User: The binder covers a mostly helical surface of TusB, a sulfurtransferase complex subunit from Methylomonas, along with neighboring strands and loops.

The target is: MLHLLSQLPLQAEVFARMAPGDDIVLLDATVCGALRGHQDNRLLQQVMARACQVYAMRDMVEAYGLQAGRLLPGVEPIDYAGLVELTVKHPAIHSWC

The starting design, a 94-residue minibinder, is: SEEEEIKEIRREIIEMYIEIKGKLKKIKKRVKRRNKRTRRFLEKDEEGLRELFVKTLEVIKKDPKLAKRRKIIFKELAEIILKFAKKIVKMANN

Predicted structure:
Amino acid sequence: MLHLLSQLPLQAEVFARMAPGDDIVLLDATVCGALRGHQDNRLLQQVMARACQVYAMRDMVEAYGLQAGRLLPGVEPIDYAGLVELTVKHPAIHSWC
Amino acid sequence: SEEEEIKEIRREIIEMYIEIKGKLKKIKKRVKRRNKRTRRFLEKDEEGLRELFVKTLEVIKKDPKLAKRRKIIFKELAEIILKFAKKIVKMANN
């Protein structure tokens, strides 16, 4: 499944529903949750340890003034072309408010 | 018929694309020319919308049964692009 997250703080209940092989895309302000030292880093690390891949929209990271080198290790920057490819990869897509 | 329904869905996707592309152009025109950073983000948004549109039609061509689902996904992603474009301008204007 592809998960789209757009609100902080990240909710443990939402992450508990994610399964191995799922992809997560951080949109808008949630890209800040991937900055090293953010309180939500723990949830992102846990889901990646369960074989999920976390992406952050590259242009949104830049727009919030974050340096890509300051993102939590394992979080991968992605552009709009990459987002489209994720929607092809996954038959099910869920947007979490 | 199913074939006519798929043609109608493709037409609706084309109309949504044209509409949102027009909104992005209007947003970009409101940004001062010297604000190169903001204008570059908006250009990437325009490129992203075009890539989304092209890929959507390609997926429908390969598997027409997905047409309804792909219309919903296109609308959702296109609105994400538009929302981000509006936010970029708001952030630049403070």
């Amino acid at each position: 499944m592809l998960h789209l997250l757009s609100q902080l703080p990240l909710q443990a209940e939402v992450f508990a529903r994610m399964a191995p092989g799922d992809d997560i895309v951080l949109l808008d302000a949630t890209v800040c949750g991937a900055l090293r030292g953010h309180q939500d880093n723990r949830l992102l690390q846990q889901v990646m340890a369960r074989a999920c891949q976390v992406y952050a929209m590259r242009d949104m990271v830049e727009a919030y003034g974050l340096q890509a080198g300051r993102l939590l290790p394992g979080v991968e920057p992605i552009d709009y072309a990459g987002l489209v490819e994720l929607t092809v990869k996954h038959p099910a897509i869920h947007s979490w408010c | 018929s199913e074939e006519e329904e798929i043609k109608e869905i493709r037409r609706e996707i084309i109309e949504m694309y044209i509409e949102i592309k027009g909104k992005l152009k209007k947003i970009k025109k409101r940004v001062k020319r010297r604000n190169k950073r903001t204008r570059r983000f908006l250009e990437k948004d325009e490129e992203g919308l075009r890539e989304l549109f092209v890929k959507t039609l390609e997926v429908i061509k390969k598997d027409p049964k997905l047409a309804k689902r792909r219309k919903i996904i296109f609308k959702e992603l296109a609105e994400i692009i538009l929302k981000f474009a509006k936010k970029i301008v708001k952030m630049a204007n403070n």

How do they meet?

Advisor: The binder's second and third helices lie across the target, from an acidic patch around D59 and E62, over Y80 and V84, to the loop around P91. All structures and outcomes here are computed predictions, untested by experiment.

User: Does the candidate with binder replacements R69->E and E76->I make a better binder?

Advisor: No, it is predicted to be on par, so the start remains the running best. These third-helix positions give up hydrogen bonds to the target's P91 backbone and S95, while binder L77 and M91 gain packing that may compensate.

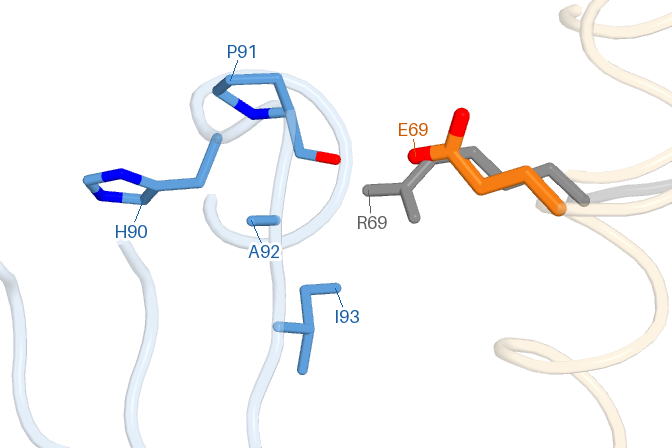
R69->E near target P91 and I93, with the old side chain gray, the new one orange and target residues blue. Dashes in these pictures mark polar contacts in a single prediction; the discussion ignores those that don't recur across predictions.

User: What is the expected effect of E51->Q with I81->T?

Advisor: Binding is expected to diminish, so neither is kept. Binder Q51 only grazes target A81, where the glutamate nestled. Binder T81 still meets target Y80 but is smaller and more polar, and contacts with target T87 are lost.

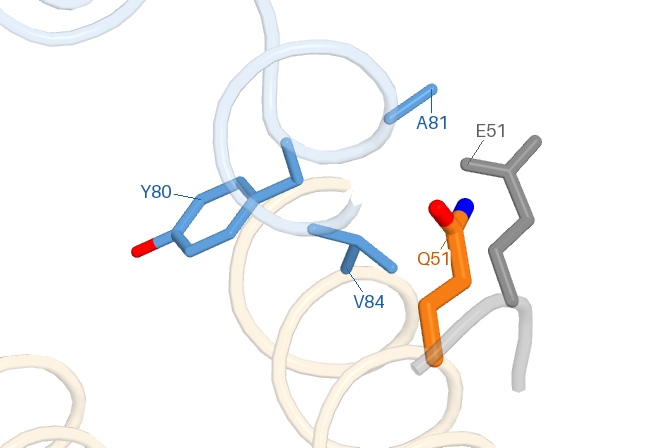
E51->Q beside target Y80, A81 and V84.

User: Up, down or flat after F41->R, K44->H, R70->Y and I73->H?

Advisor: Far down in the prediction, with no reliable pose. The original residues hold both ends of the interface, around target D59 and T87. Disturbing both may be too much, though no single replacement can be blamed.

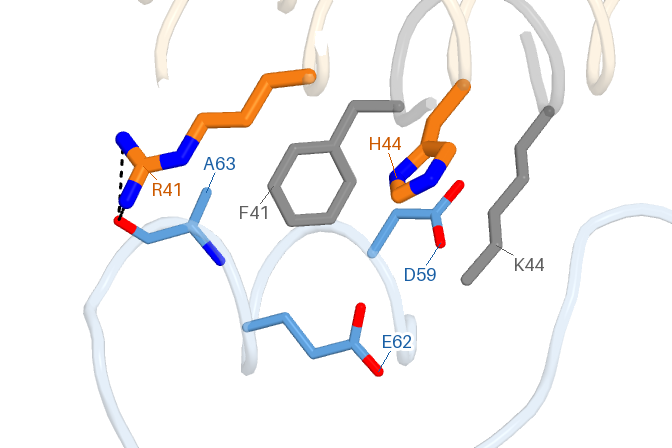
F41->R and K44->H with target D59, E62 and A63.

User: Is E51->Q alone stronger than the running best?

Advisor: Yes, it is predicted to be stronger and becomes the running best. The contacts don't explain why, since binder Q51 merely brushes target Y80 and A81. Shedding a negative charge near an acidic surface may help. This also points to I81->T as the liability in the earlier pair.

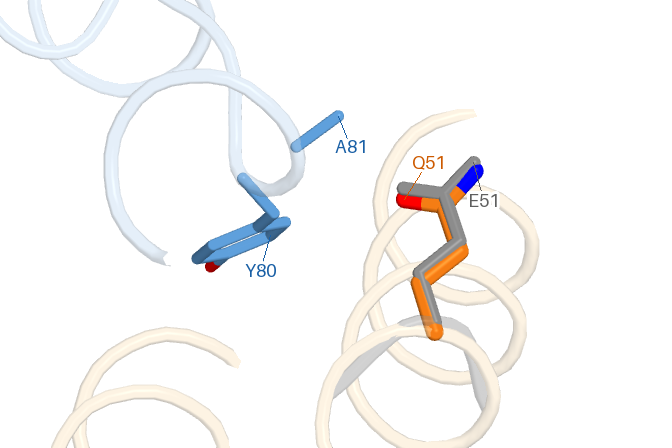
E51->Q beside target Y80 and A81.

User: Do R69->M, R70->Y, F84->I and I88->Y improve the binder?

Advisor: No, it is predicted to be much poorer and cannot be placed with confidence. The replacements remove the arginines bonding to the target's P91 and T87 backbone, and the ring covering target D59, M60 and A63. Their separate effects are unknown.

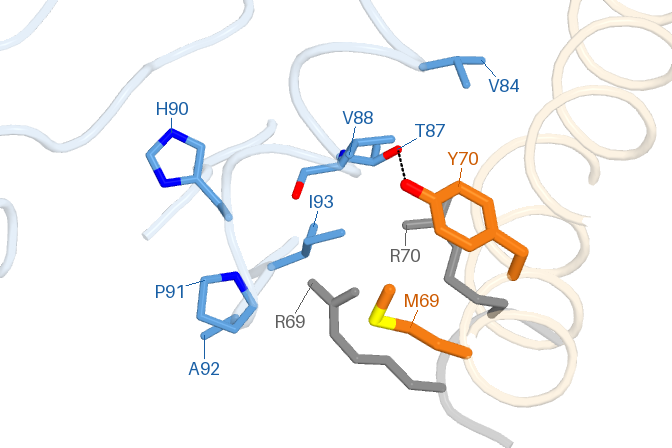
R70->Y and R69->M with target T87, H90 and P91.

User: What should D45->I do to binding?

Advisor: It is expected to diminish it greatly. Binder D45, on the second helix, sits near the like-charged target D59 but hydrogen-bonds to target Y80. Isoleucine cannot make that bond, and binder K44 swaps its salt bridge from target D59 to E62. In this design, the bond may outweigh the repulsion.

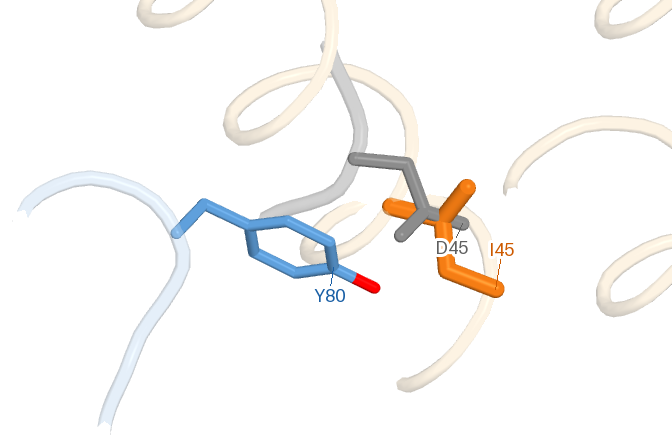
D45->I beside target Y80.

User: Which way does binding go with K55->H?

Advisor: Sharply down, as modelled. The lysine lies along target V84 and V88, whereas histidine reaches only V84, and binder L52 loses its hold there. A rigid ring may fit this spot less well than a flexible chain.

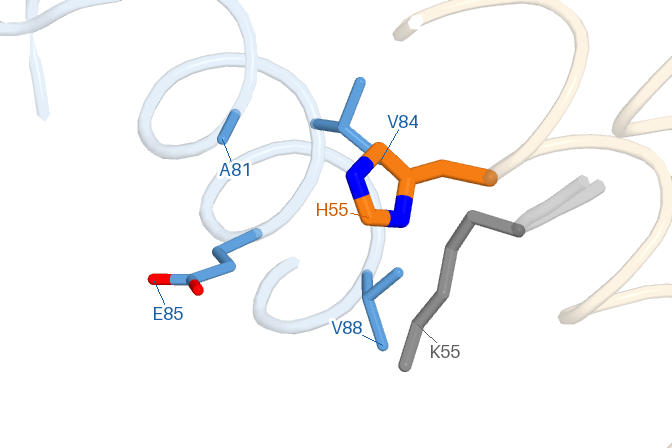
K55->H near target V84, E85 and V88.

User: Is the F84->Y candidate stronger?

Advisor: No, it is predicted to be far weaker. The tyrosine leaves target D59 and A63, contacts L27, M57 and Y80, and hydrogen-bonds to the D28 backbone. The hydroxyl seems to draw the ring out of a favorable seat, and the new contacts do not make up for it.

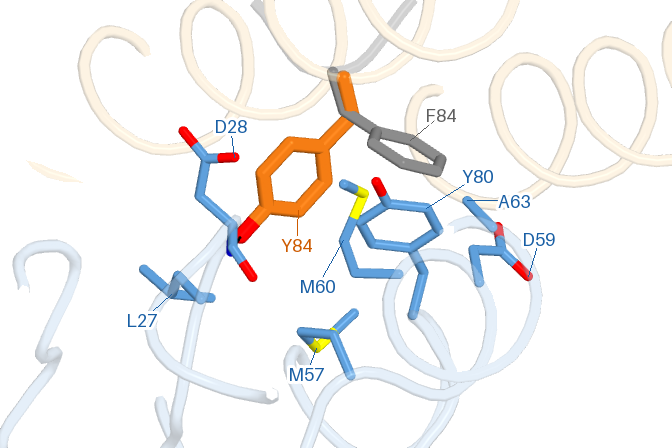
F84->Y among target L27, D28, M60, A63 and Y80.

User: Do E4->K and I73->A give a better binder?

Advisor: Yes, a better one by prediction, and both enter the running best. Binder position 4, on the first helix, makes no lasting target contact. Binder A73 keeps target I93 but releases T87, while binder L52 gains target Y80 and L83. A smaller side chain may let the helices settle differently, though neither replacement is tested alone.

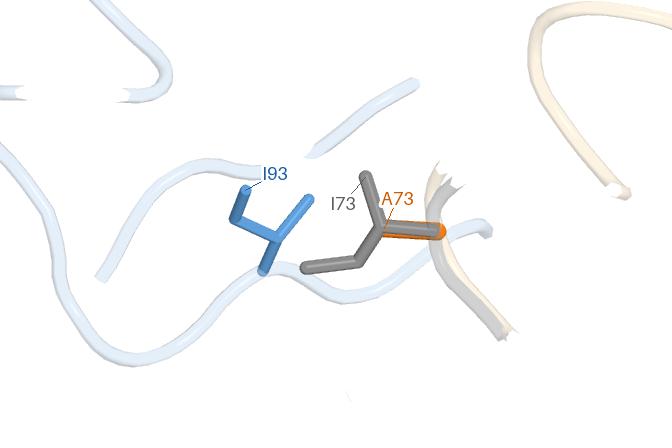
I73->A beside target I93, with the old binder laid onto the new pose.

User: What is expected from G48->V with I88->L?

Advisor: Much diminished binding is expected. Binder V48 presses against target Y80, which glycine hardly touched, while binder L52 and I81 lose that ring. The valine may crowd them out. Binder position 88 skims target A63 either way.

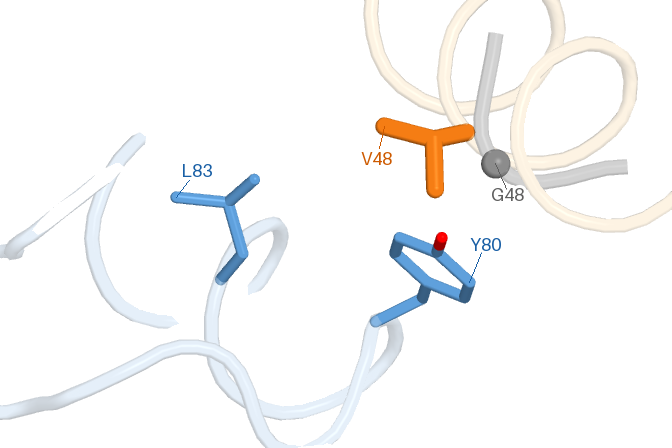
G48->V near target Y80 and L83.

User: Up, down or flat for I72->R?

Advisor: Flat, in the prediction, so it is not kept. Neither side chain at this third-helix position makes steady contact with the target.

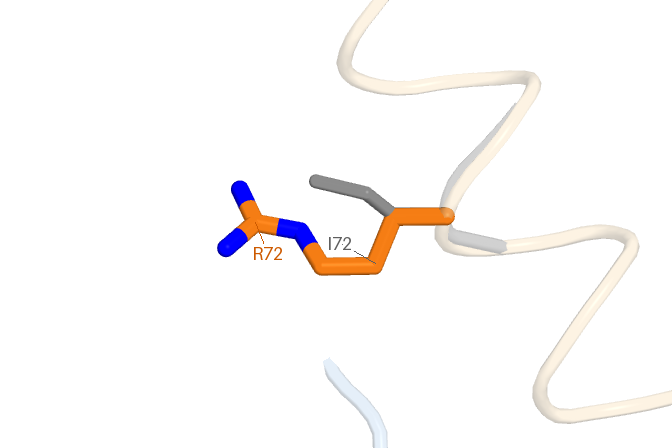
I72->R, with no target residue close enough to draw.

User: Do F41->I and I80->H strengthen binding?

Advisor: No, it is predicted to be far weaker. Binder I41 abandons target D59, E62 and A63, which the phenylalanine covered. Binder H80 keeps target L27 and trades contact with S6 for a hydrogen bond to S95. The vacated patch is a plausible cause.

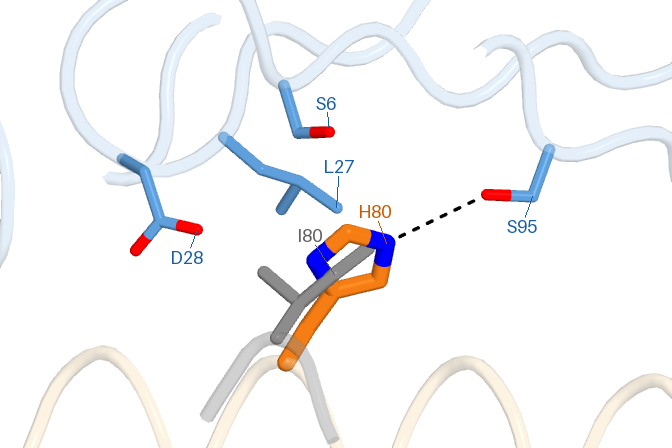
I80->H among target S6, L27, D28 and S95.

User: Is the candidate with K55->E, R70->Q, L77->I and I80->H better?

Advisor: Yes, it is predicted to be better and becomes the running best. Binder E55 rests on target A81 and V84, and binder Q70 hydrogen-bonds to target T87, giving up the arginine's wider backbone bonding. Binder I77 moves from target L4 to the hydrophobic Y80, L83 and I93, while binder H80 again bonds to target S95. Credit cannot be divided, but the histidine's presence here casts more suspicion on F41->I in the previous candidate.

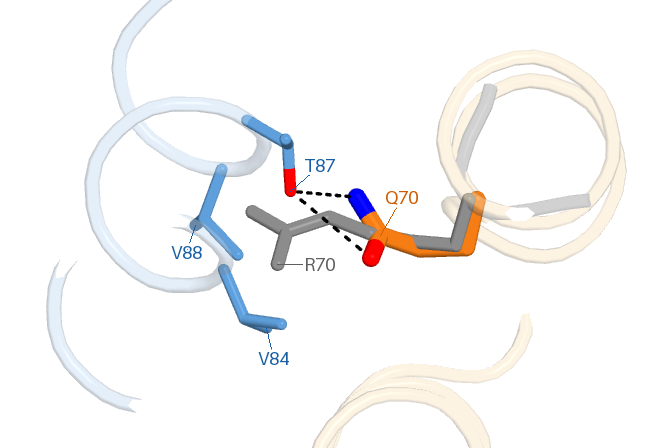
R70->Q near target V84, T87 and V88, with the old binder laid onto the new pose.

User: What effect is expected from R69->K, Q70->R, H80->N and F84->Y?

Advisor: Binding is expected to fall steeply, and the pose shifts. Binder K69 loses the backbone bonds around target T87 and H90, though binder R70 picks up similar ones. Binder N80 bonds to target Y80 instead of S95. Binder Y84 leaves target M60, A63 and Y64 for D59, echoing tyrosine's earlier displacement.

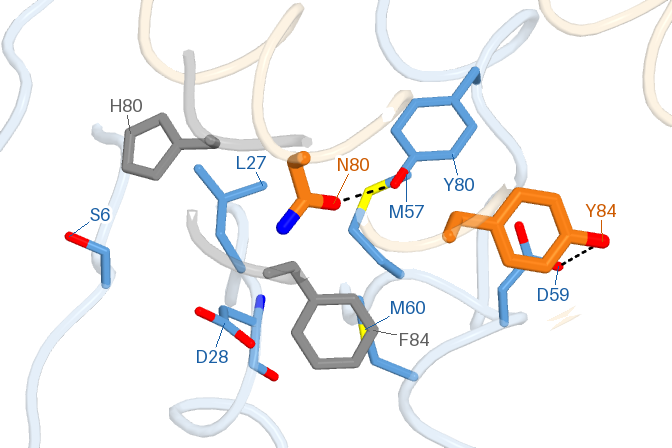
H80->N and F84->Y near target L27, D59, M60 and Y80.

User: Which direction for R69->I, Q70->N, I77->L and F84->M?

Advisor: Far down, as computed, without a dependable pose. Isoleucine cannot reproduce the arginine's bonds to the target backbone, asparagine has less reach toward target T87, and the residues packing around target L83 and M60 change shape. Any of these could contribute.

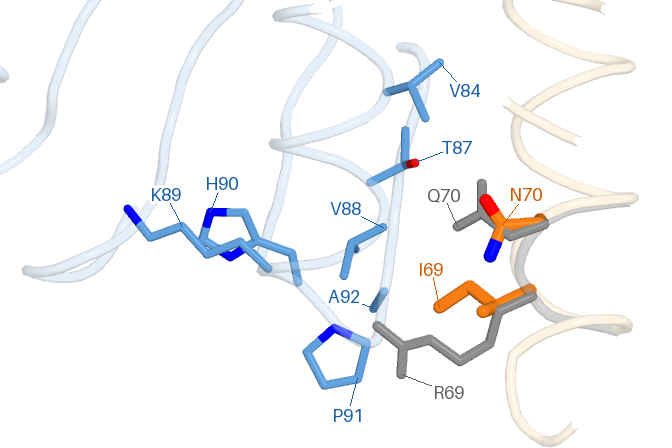
R69->I and Q70->N near target T87, H90 and P91, with the variant laid onto the earlier design's pose.

User: Are E55->K, Q70->L, I72->K and H80->D stronger together?

Advisor: No, the prediction is weaker. Binder K55 gains a salt bridge to target E85, and binder K72 stays clear of the target. Binder L70 and D80 lose the hydrogen bonds to target T87 and S95, which may cost more than the bridge returns.

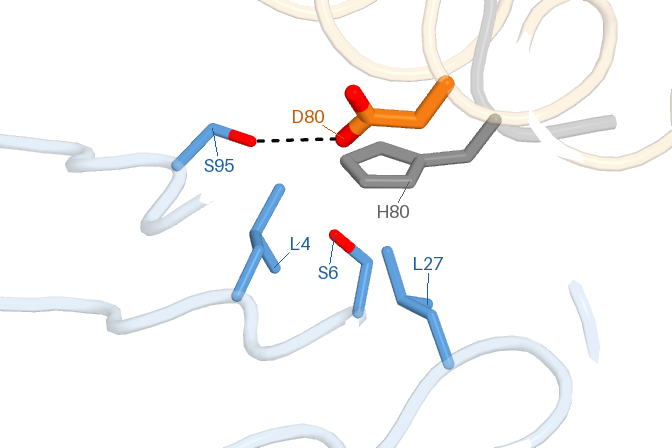
H80->D near target L27 and S95.

User: Do K44->I, V59->T, L66->F and K87->D make a better binder?

Advisor: No, they are predicted to be on par and are not kept. Binder positions 44 and 87 lose salt bridges to target E62 and D28. Binder T59 moves from target V88 to V84, binder F66 takes over V88, and binder F41 gains target M60 and Y64. The new packing may offset the lost charge pairs.

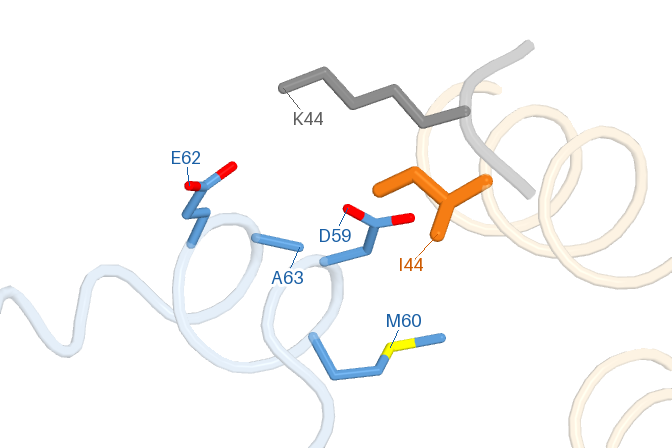
K44->I near target D59, M60, E62 and A63.

User: What is the expected effect of F41->M with D45->I?

Advisor: Essentially none is expected, so the running best stands. Binder M41 keeps target A63 but loses E62, and binder I45 has no steady contact. By now binder D45 only grazes target Y80, so there is no hydrogen bond to lose, which may explain the milder result.

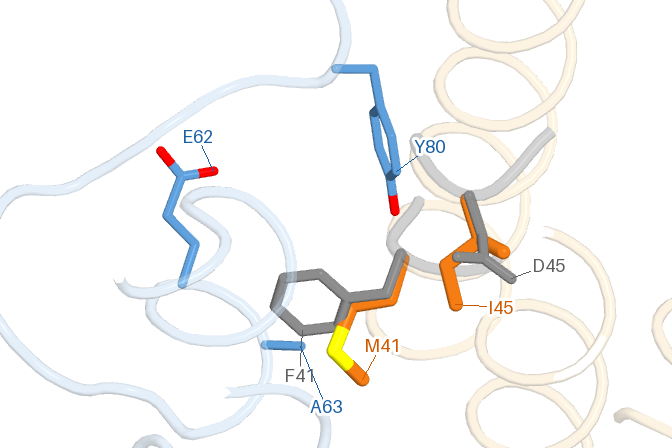
F41->M and D45->I with target E62, A63 and Y80.

User: Which design is best overall?

Advisor: The one carrying E4->K, E51->Q, K55->E, R70->Q, I73->A, L77->I and I80->H. It is predicted to bind far better than the start, with a confidently modelled interface.

Its sequence is: SEEKEIKEIRREIIEMYIEIKGKLKKIKKRVKRRNKRTRRFLEKDEEGLRQLFVETLEVIKKDPKLAKRQKIAFKEIAEHILKFAKKIVKMANN

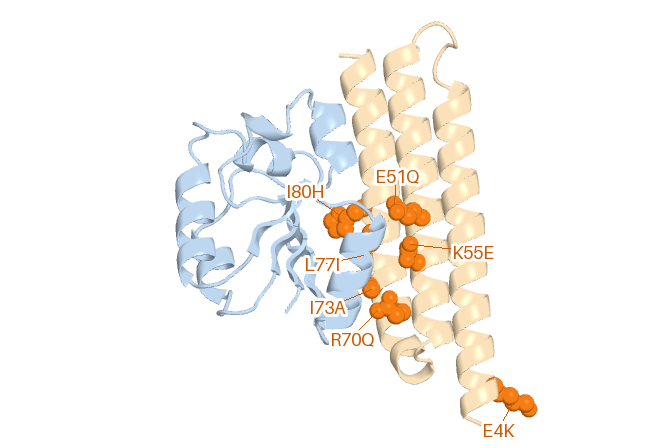
The whole final complex, with the target pale blue, the binder pale orange and side chains that differ from the start as orange spheres.

User: What does this target want from a binder?

Advisor: The predictions favor hydrophobic packing edged by hydrogen bonds. Binder F84 covers target M60, A63 and Y64, with binder F41 or possibly methionine alongside. Binder L52, I77 and I81 surround target Y80, with neutral glutamine favored at binder position 51 and a flexible side chain at 55. At the edges, the best design has a small residue at 73 and polar Q70 and H80 reaching target T87 and S95, though these are only tested in combination. The salt bridges from binder K44 and K87 appear exchangeable for packing.

The predictions disfavor tyrosine at binder position 84, histidine at 55, and removing D45 while it bonds to target Y80. Less certainly, they argue against valine at binder position 48, isoleucine at 41 and threonine at 81.